# Fitting a helical minibinder to a bacterial peptidase M15A domain protein

How does a binder cover a greasy surface without stranding the polar groups around it? This site, on a bacterial Peptidase M15A C-terminal domain-containing protein, mixes aliphatic and aromatic side chains, which favor burial, with charged ones that need water or a partner. The starting binder is a 91-residue minibinder that meets it with two helices.

Target sequence: MNILKFCALVITLRAKWPFSVTSWGRTVKHNKDVGGVEGSDHLMWLGMDVILEPMEKNLDFEKDAGKIGLTALFENDHYHLQINRI

Starting binder sequence: DSEEEEEDEEENMEIREMIKEIKETIRYLKRLKKYIKKRAKNGGDKDLLKFIEEILDQLEEPLEELKKMLKKGGKKDKKEKKEKKKKEEKD

Predicted starting complex, target first:
Amino acid sequence: MNILKFCALVITLRAKWPFSVTSWGRTVKHNKDVGGVEGSDHLMWLGMDVILEPMEKNLDFEKDAGKIGLTALFENDHYHLQINRI
Amino acid sequence: DSEEEEEDEEENMEIREMIKEIKETIRYLKRLKKYIKKRAKNGGDKDLLKFIEEILDQLEEPLEELKKMLKKGGKKDKKEKKEKKKKEEKD
């Protein structure tokens, strides 16, 4: 059910912020090959990388994500979306 | 021997659970797509429909990969049964 909840939140955010998805879901092997950290949200399909237009730090986007239960982390050339852990 | 079988069964259970969650997510997205299609007389909803279709496309390959991980243990038994059945029918 967590994957379904994550999808629903991402779609809710997408209705206001037209972003593109670059990465979602990884196997354990792929995650290790790219130097991923243990417990990566991509392994559980609970993390997604997206690109805004323009792709720059946007505090309003981060605030809107937080309101619905997502964390948006700026990583220079994309945003990482994940379910709030705290 | 018993510990290896328990580890394989636990791995298969985790794989089956992930398959179940992905299938339920696909079902949800298909229902949401159908609902939005019925209400989409305006151009804005078409962009959201396209996004949902992209998400659905990204789920098919991981689902098939996970299903392949389960099949490794089961297909050998099926093939052996078919071969024995063929020999008995000819006699």

Every structure and reported effect comes from computational prediction, not measurement. Each step makes its substitutions in the best design so far, and the target never changes.

## Q58I and L66H

What do Q58I and L66H do on the binder's second helix? The predicted effect is positive, and both are kept. Q58 lies against target V21, whereas I58 meets target W24 and W45, whose broad rings plausibly suit a hydrocarbon better than an amide. Binder L59 also gains target W45, and binder E65 gains target T27. Position 66 has no steady contact before or after, but the two contributions cannot be separated.

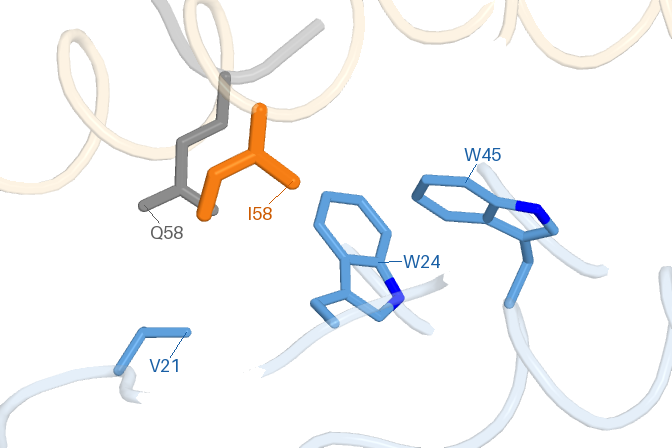
Q58I is shown with the old side chain in gray, the new one in orange and target V21, W24 and W45 in blue. Here and below, any dashes link polar atoms that lie close in one sampled model; the text follows the consensus of the predictions, so the two can differ.

## Y28M and L29F

How does the first helix take Y28M with L29F? The design ranks far lower, and both are dropped. Beforehand, Y28 covers target L4 and A8, and L29 rests on target C7. The variant cannot be placed reliably, so its contacts are unknown. Removing one ring may uncover the target helix, or adding another may crowd it.

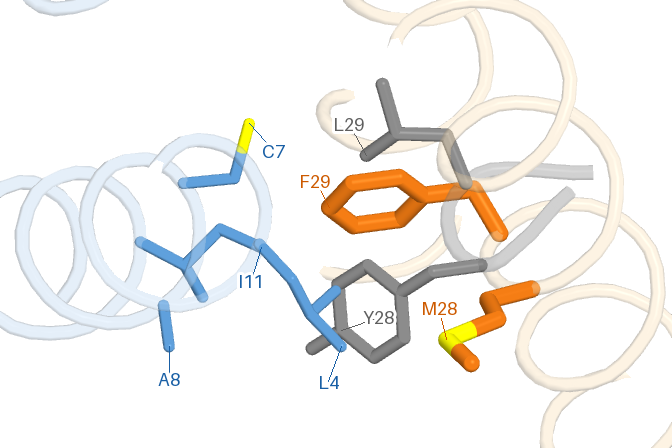
Y28M and L29F appear beside target L4, C7, A8 and I11.

## D47E and E65L

What follows from D47E and E65L? The ranking is essentially unchanged, and neither is kept. On the second helix, D47 forms a salt bridge with target R14, which the longer E47 only grazes. L65 gives up the hydrogen bond from E65 to target T27, and binder L59 loses target W45. These losses do not explain the level result, though they suggest that neither polar link is essential.

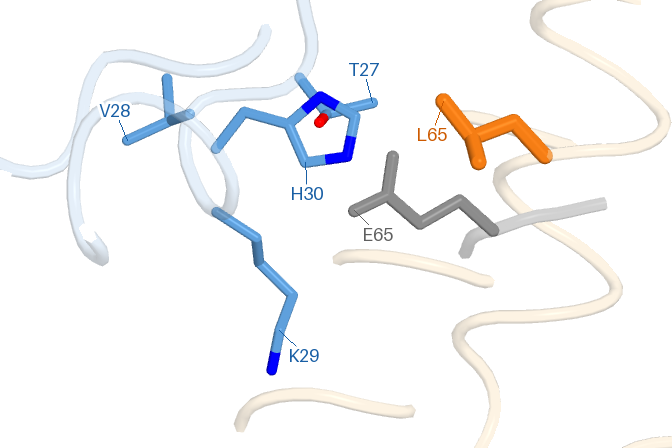
E65L is shown near target T27, V28, K29 and H30.

## F51Y and P62R

Where do F51Y and P62R leave the design? It ranks far lower, and neither is retained. F51, on the second helix, sits among target V10, R14, F19 and V21, while P62 lies against target W45. No dependable arrangement emerges for the variant. A hydroxyl in a largely nonpolar pocket could be costly, as could a long, charged arginine in place of compact proline.

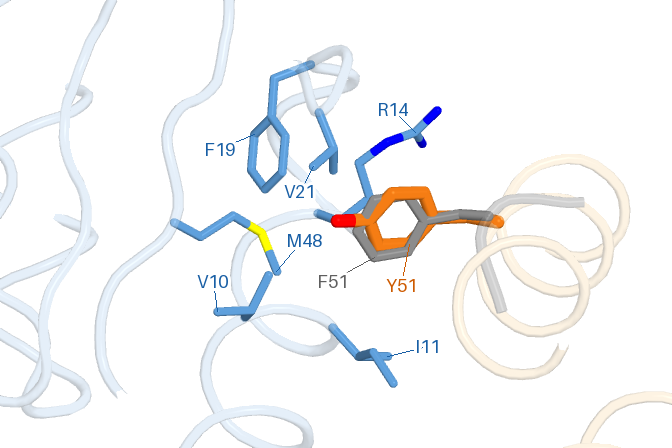
F51Y is drawn among target V10, I11, R14, F19, V21 and M48.

## I58V

What does I58V do alone? The modelled interface deteriorates, so isoleucine stays. I58 spans target W24 and W45, but valine, one carbon smaller, reaches only W24. Elsewhere, binder I55 gains target C7 and binder Y28 loses target A8. Both side chains are nonpolar and branched, so reach is the likely difference.

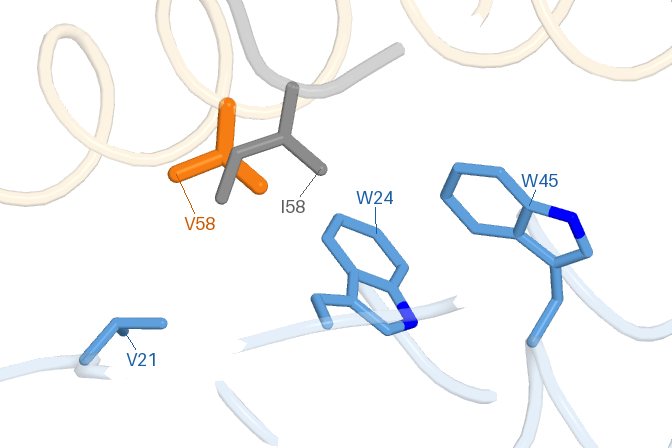
I58V appears with target V21, W24 and W45.

## F51Y and E65D

How does F51Y fare alongside E65D? The predicted effect is strongly negative, and both are discarded. Before the change, F51 occupies its pocket and E65 hydrogen-bonds to target T27; afterward, the binder's placement is uncertain. Since E65L passes with little effect in an earlier pair, suspicion falls on the tyrosine hydroxyl, although F51Y is not tested alone.

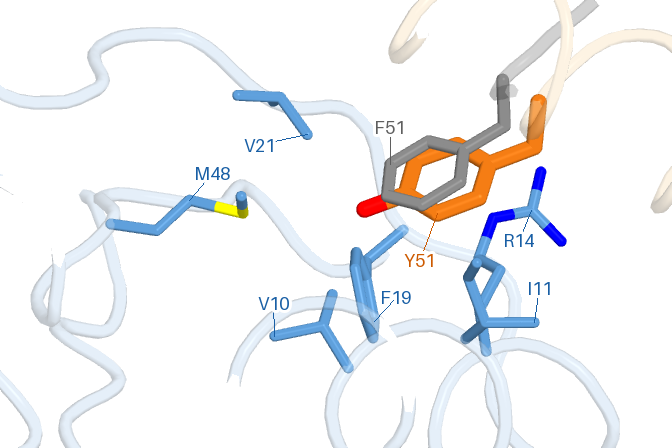
F51Y is shown with target V10, I11, R14, F19, V21 and M48.

## F51E and L59I

What happens with F51E and L59I? The modelled interface deteriorates sharply, and neither is kept. These substitutions alter both the pocket ring and the leucine lying on target W24 and W45, and the variant has no trustworthy placement. Although target R14 is nearby, burying a carboxylate among nonpolar groups probably costs more than charge attraction repays. Isoleucine's different branching may also matter.

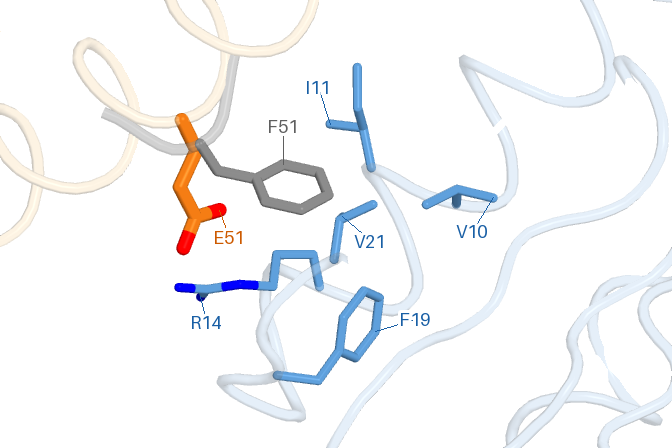
F51E, laid onto the earlier design's pose, appears with target V10, I11, R14, F19 and V21.

## I55L

Does moving a branch point, as I55L does, matter? The design ranks higher and becomes the best design so far. I55, on the second helix, contacts target W24; L55 keeps that contact and adds target I11. Leucine has the same size as isoleucine but branches farther from the backbone, which appears to let it bridge the target's strand and helix.

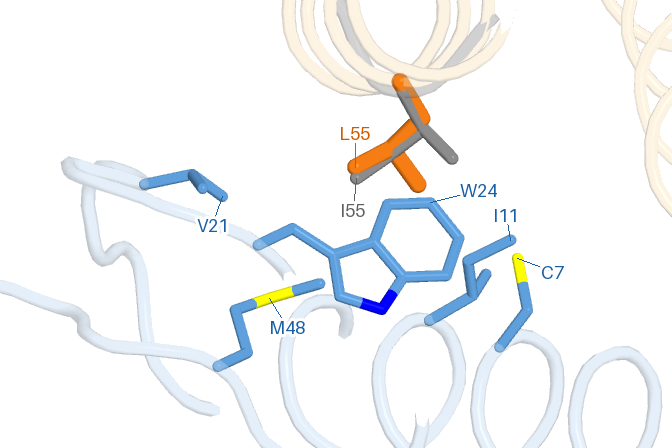
I55L is drawn with target C7, I11, V21, W24 and M48.

## E24Q

What comes of removing a charge with E24Q? The predicted effect is neutral, and the substitution is not adopted here. Both side chains, on the first helix, merely brush target M1 and L4, so the charge probably has little to act on.

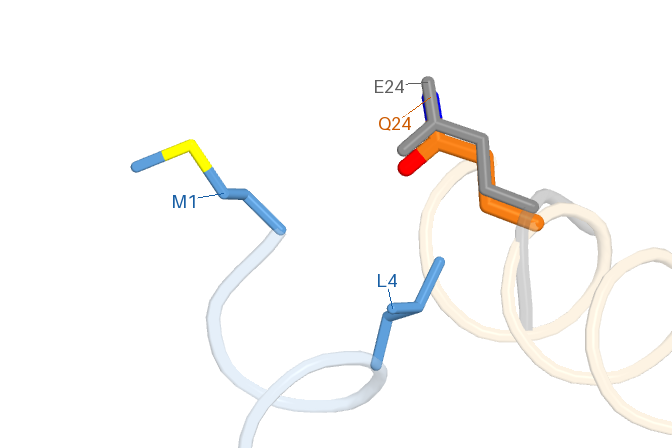
E24Q appears near target M1 and L4.

## E21D and L59F

How do E21D and L59F compare with the best design so far? The pair ranks lower and is dropped. E21, on the first helix, lies against target I3 and hydrogen-bonds to target H42 and the backbone of target M1 and I3. D21 keeps only the packing against I3, while F59 retains target W24 and W45 and adds I3. Aspartate seems too short for the hydrogen bonds, though the bulkier F59 may share the blame.

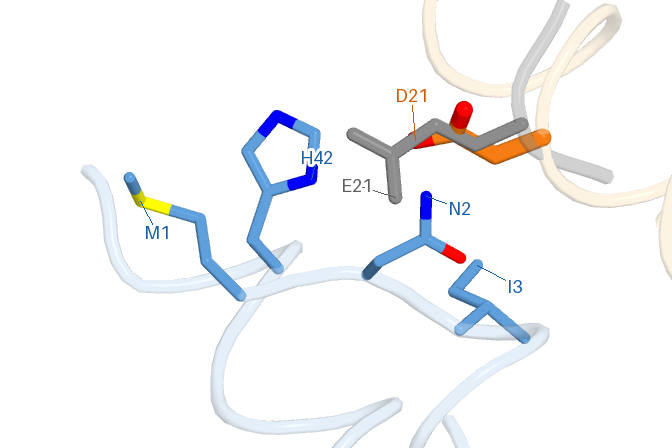
E21D is shown with target M1, N2, I3 and H42.

## E21L and P62L

What if E21L and P62L put leucine on both helices? The predicted effect is strongly negative, and neither is carried forward. L21 loses the glutamate's hydrogen bonds and only skims target I3 and H42, whereas L62 meets target W45 as proline does. Binder L29 also loses target C7, and binder M69 shifts from target V28 to T27. The missing hydrogen bonds are the likeliest cause.

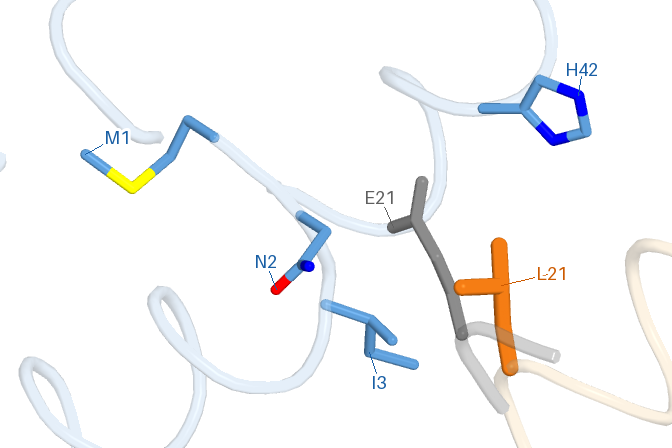
E21L is drawn beside target M1, N2, I3 and H42.

## I22L and E24Q

What does E24Q do when paired with I22L? The modelled interface improves, and both are kept. On the first helix, I22 hardly reaches target I3, but L22 settles against target W45. Position 24 stays at the fringe of target M1 and L4. Because E24Q alone is neutral, the gain probably comes from the leucine, whose shape may fit the tryptophan ring better.

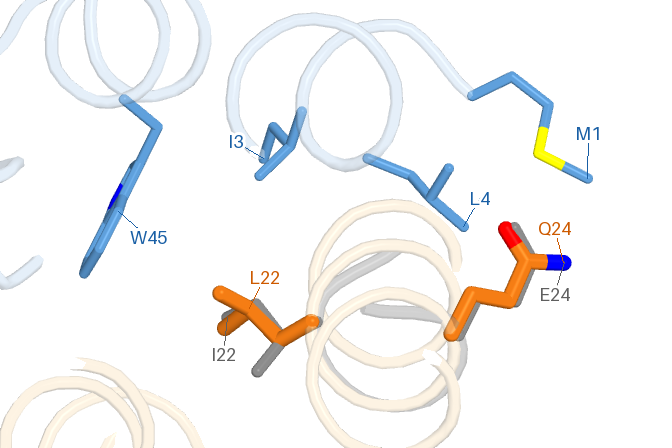
I22L and E24Q appear with target M1, I3, L4 and W45.

## F51L and L55M

How do the nonpolar exchanges F51L and L55M turn out? The design ranks far lower, so F51 and L55 stay. L51 touches target I11 and R14 but lacks the ring's contacts with target V10, F19 and V21. M55 keeps target W24 and trades target I11 for C7. Among other shifts, binder D47 loses its salt bridge and binder L22 loses target W45. Leucine may underfill the pocket, although methionine could contribute too.

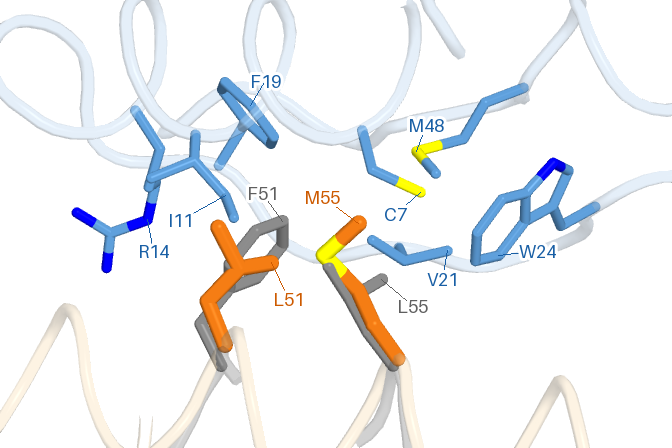
F51L and L55M are shown among target C7, I11, R14, F19, V21, W24 and M48.

## E17Q and D47S

What is the effect of removing two negative charges through E17Q and D47S? The design ranks higher, and both are carried forward. S47 replaces the salt bridge to target R14 with a hydrogen bond, while position 17, on the first helix, makes no lasting contact either way. Binder F51 gains target S20 and binder L55 gains target V21, though binder T25 loses its packing against target L4. The small serine may let the second helix sit more snugly, but neither substitution is isolated.

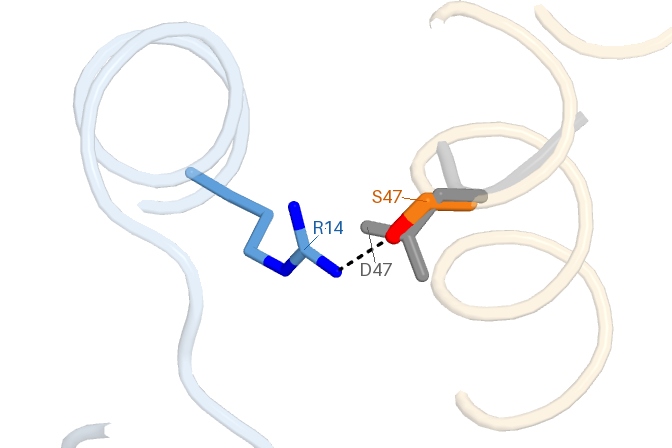
D47S is drawn with target R14.

## M18T and L48F

What do M18T and L48F bring? The predicted effect is negative, and both are set aside. M18, on the first helix, lies across target I3, H42 and W45, which the shorter T18 scarcely reaches. On the second helix, F48 keeps the leucine's contact with target R14 and adds target I11, while binder L22 gains target I3. Losing methionine's long, flexible chain plausibly outweighs these additions.

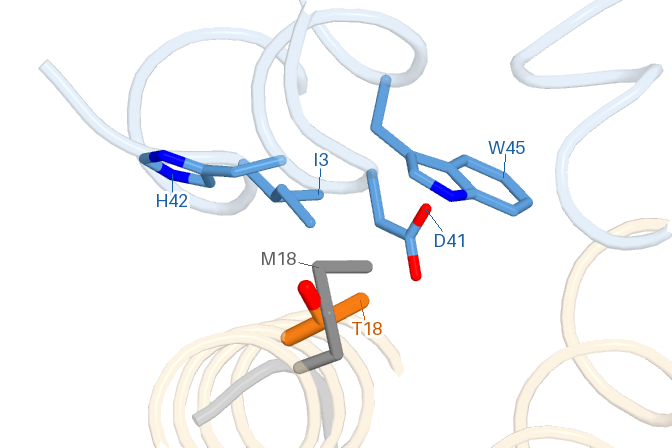
M18T appears with target I3, D41, H42 and W45.

## E21K and L59M

How does the design respond to E21K and L59M? The modelled interface deteriorates greatly, and neither is kept. K21 still rests on target I3 but loses the hydrogen bonds to its backbone and to target H42. M59 preserves the contacts with target W24 and W45. Other changes include the loss of a hydrogen bond from binder H66 to target D41. Lysine's charged amine cannot accept hydrogen bonds as glutamate does, which makes position 21 the stronger suspect.

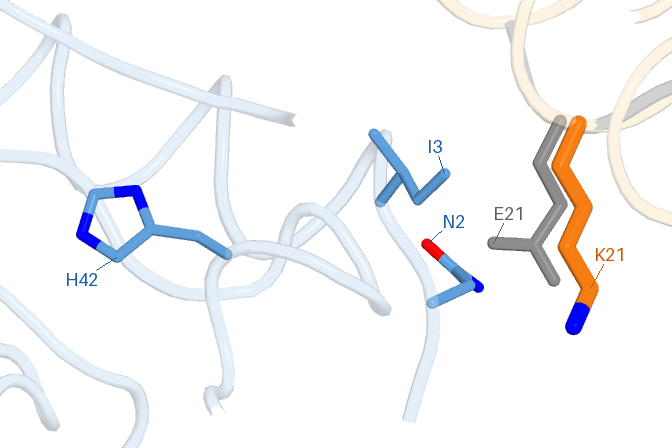
E21K is shown beside target N2, I3 and H42.

## E4I and K72E

Do E4I, in the first helix, and K72E, in a loop, make a difference? The ranking stays about level, and neither is adopted. Neither position has a steady target contact before or after, which fits the lack of effect.

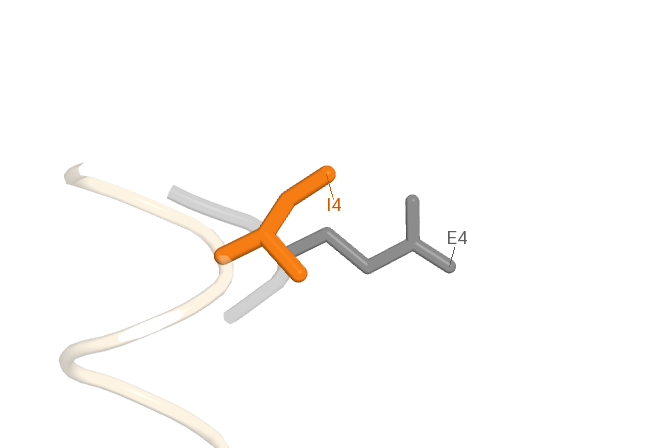
E4I is shown with no target residue close enough to be drawn.

## The resulting design

The best design overall carries E17Q, I22L, E24Q, D47S, I55L, Q58I and L66H. It ranks far higher than the start, and its interface is predicted with confidence.

Final binder sequence: DSEEEEEDEEENMEIRQMIKELKQTIRYLKRLKKYIKKRAKNGGDKSLLKFIEELLDILEEPLEEHKKMLKKGGKKDKKEKKEKKKKEEKD

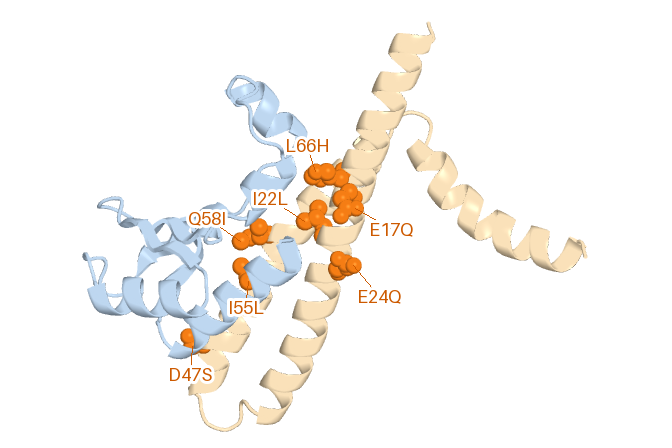
The final complex shows the target in pale blue and the binder in pale orange, with side chains that differ from the start as orange spheres.

## What this target wants from a binder

The predictions favor a nonpolar face with closely fitted shapes. On the second helix, binder F51 fills the pocket around target V10, I11, R14, F19 and V21. Binder L55 and I58 cover target V21 and W24, and single substitutions support leucine over isoleucine at 55 and isoleucine over valine at 58. Binder L59 and P62 extend this face over target W45. On the first helix, the long M18 also reaches target W45, while binder Y28, L29 and L32 cover the target helix from L4 to I11. Leucine appears preferable at binder position 22, although its contact with target W45 is not a steady feature of the final model.

The favored polar groups have the right length and hydrogen-bonding role. Binder E21 bonds to target H42 and the backbone of target I3, and binder H66 bonds to target D41. A neutral serine at binder position 47 is enough to partner target R14.

The predictions disfavor designs that replace F51 with tyrosine, glutamate or leucine, replace E21 with aspartate, leucine or lysine, shorten M18 to threonine, or combine Y28M with L29F. All these warnings come from paired substitutions, so they are firmest where the pattern repeats: keep a plain aromatic ring at binder position 51 and a long hydrogen-bond acceptor at binder position 21.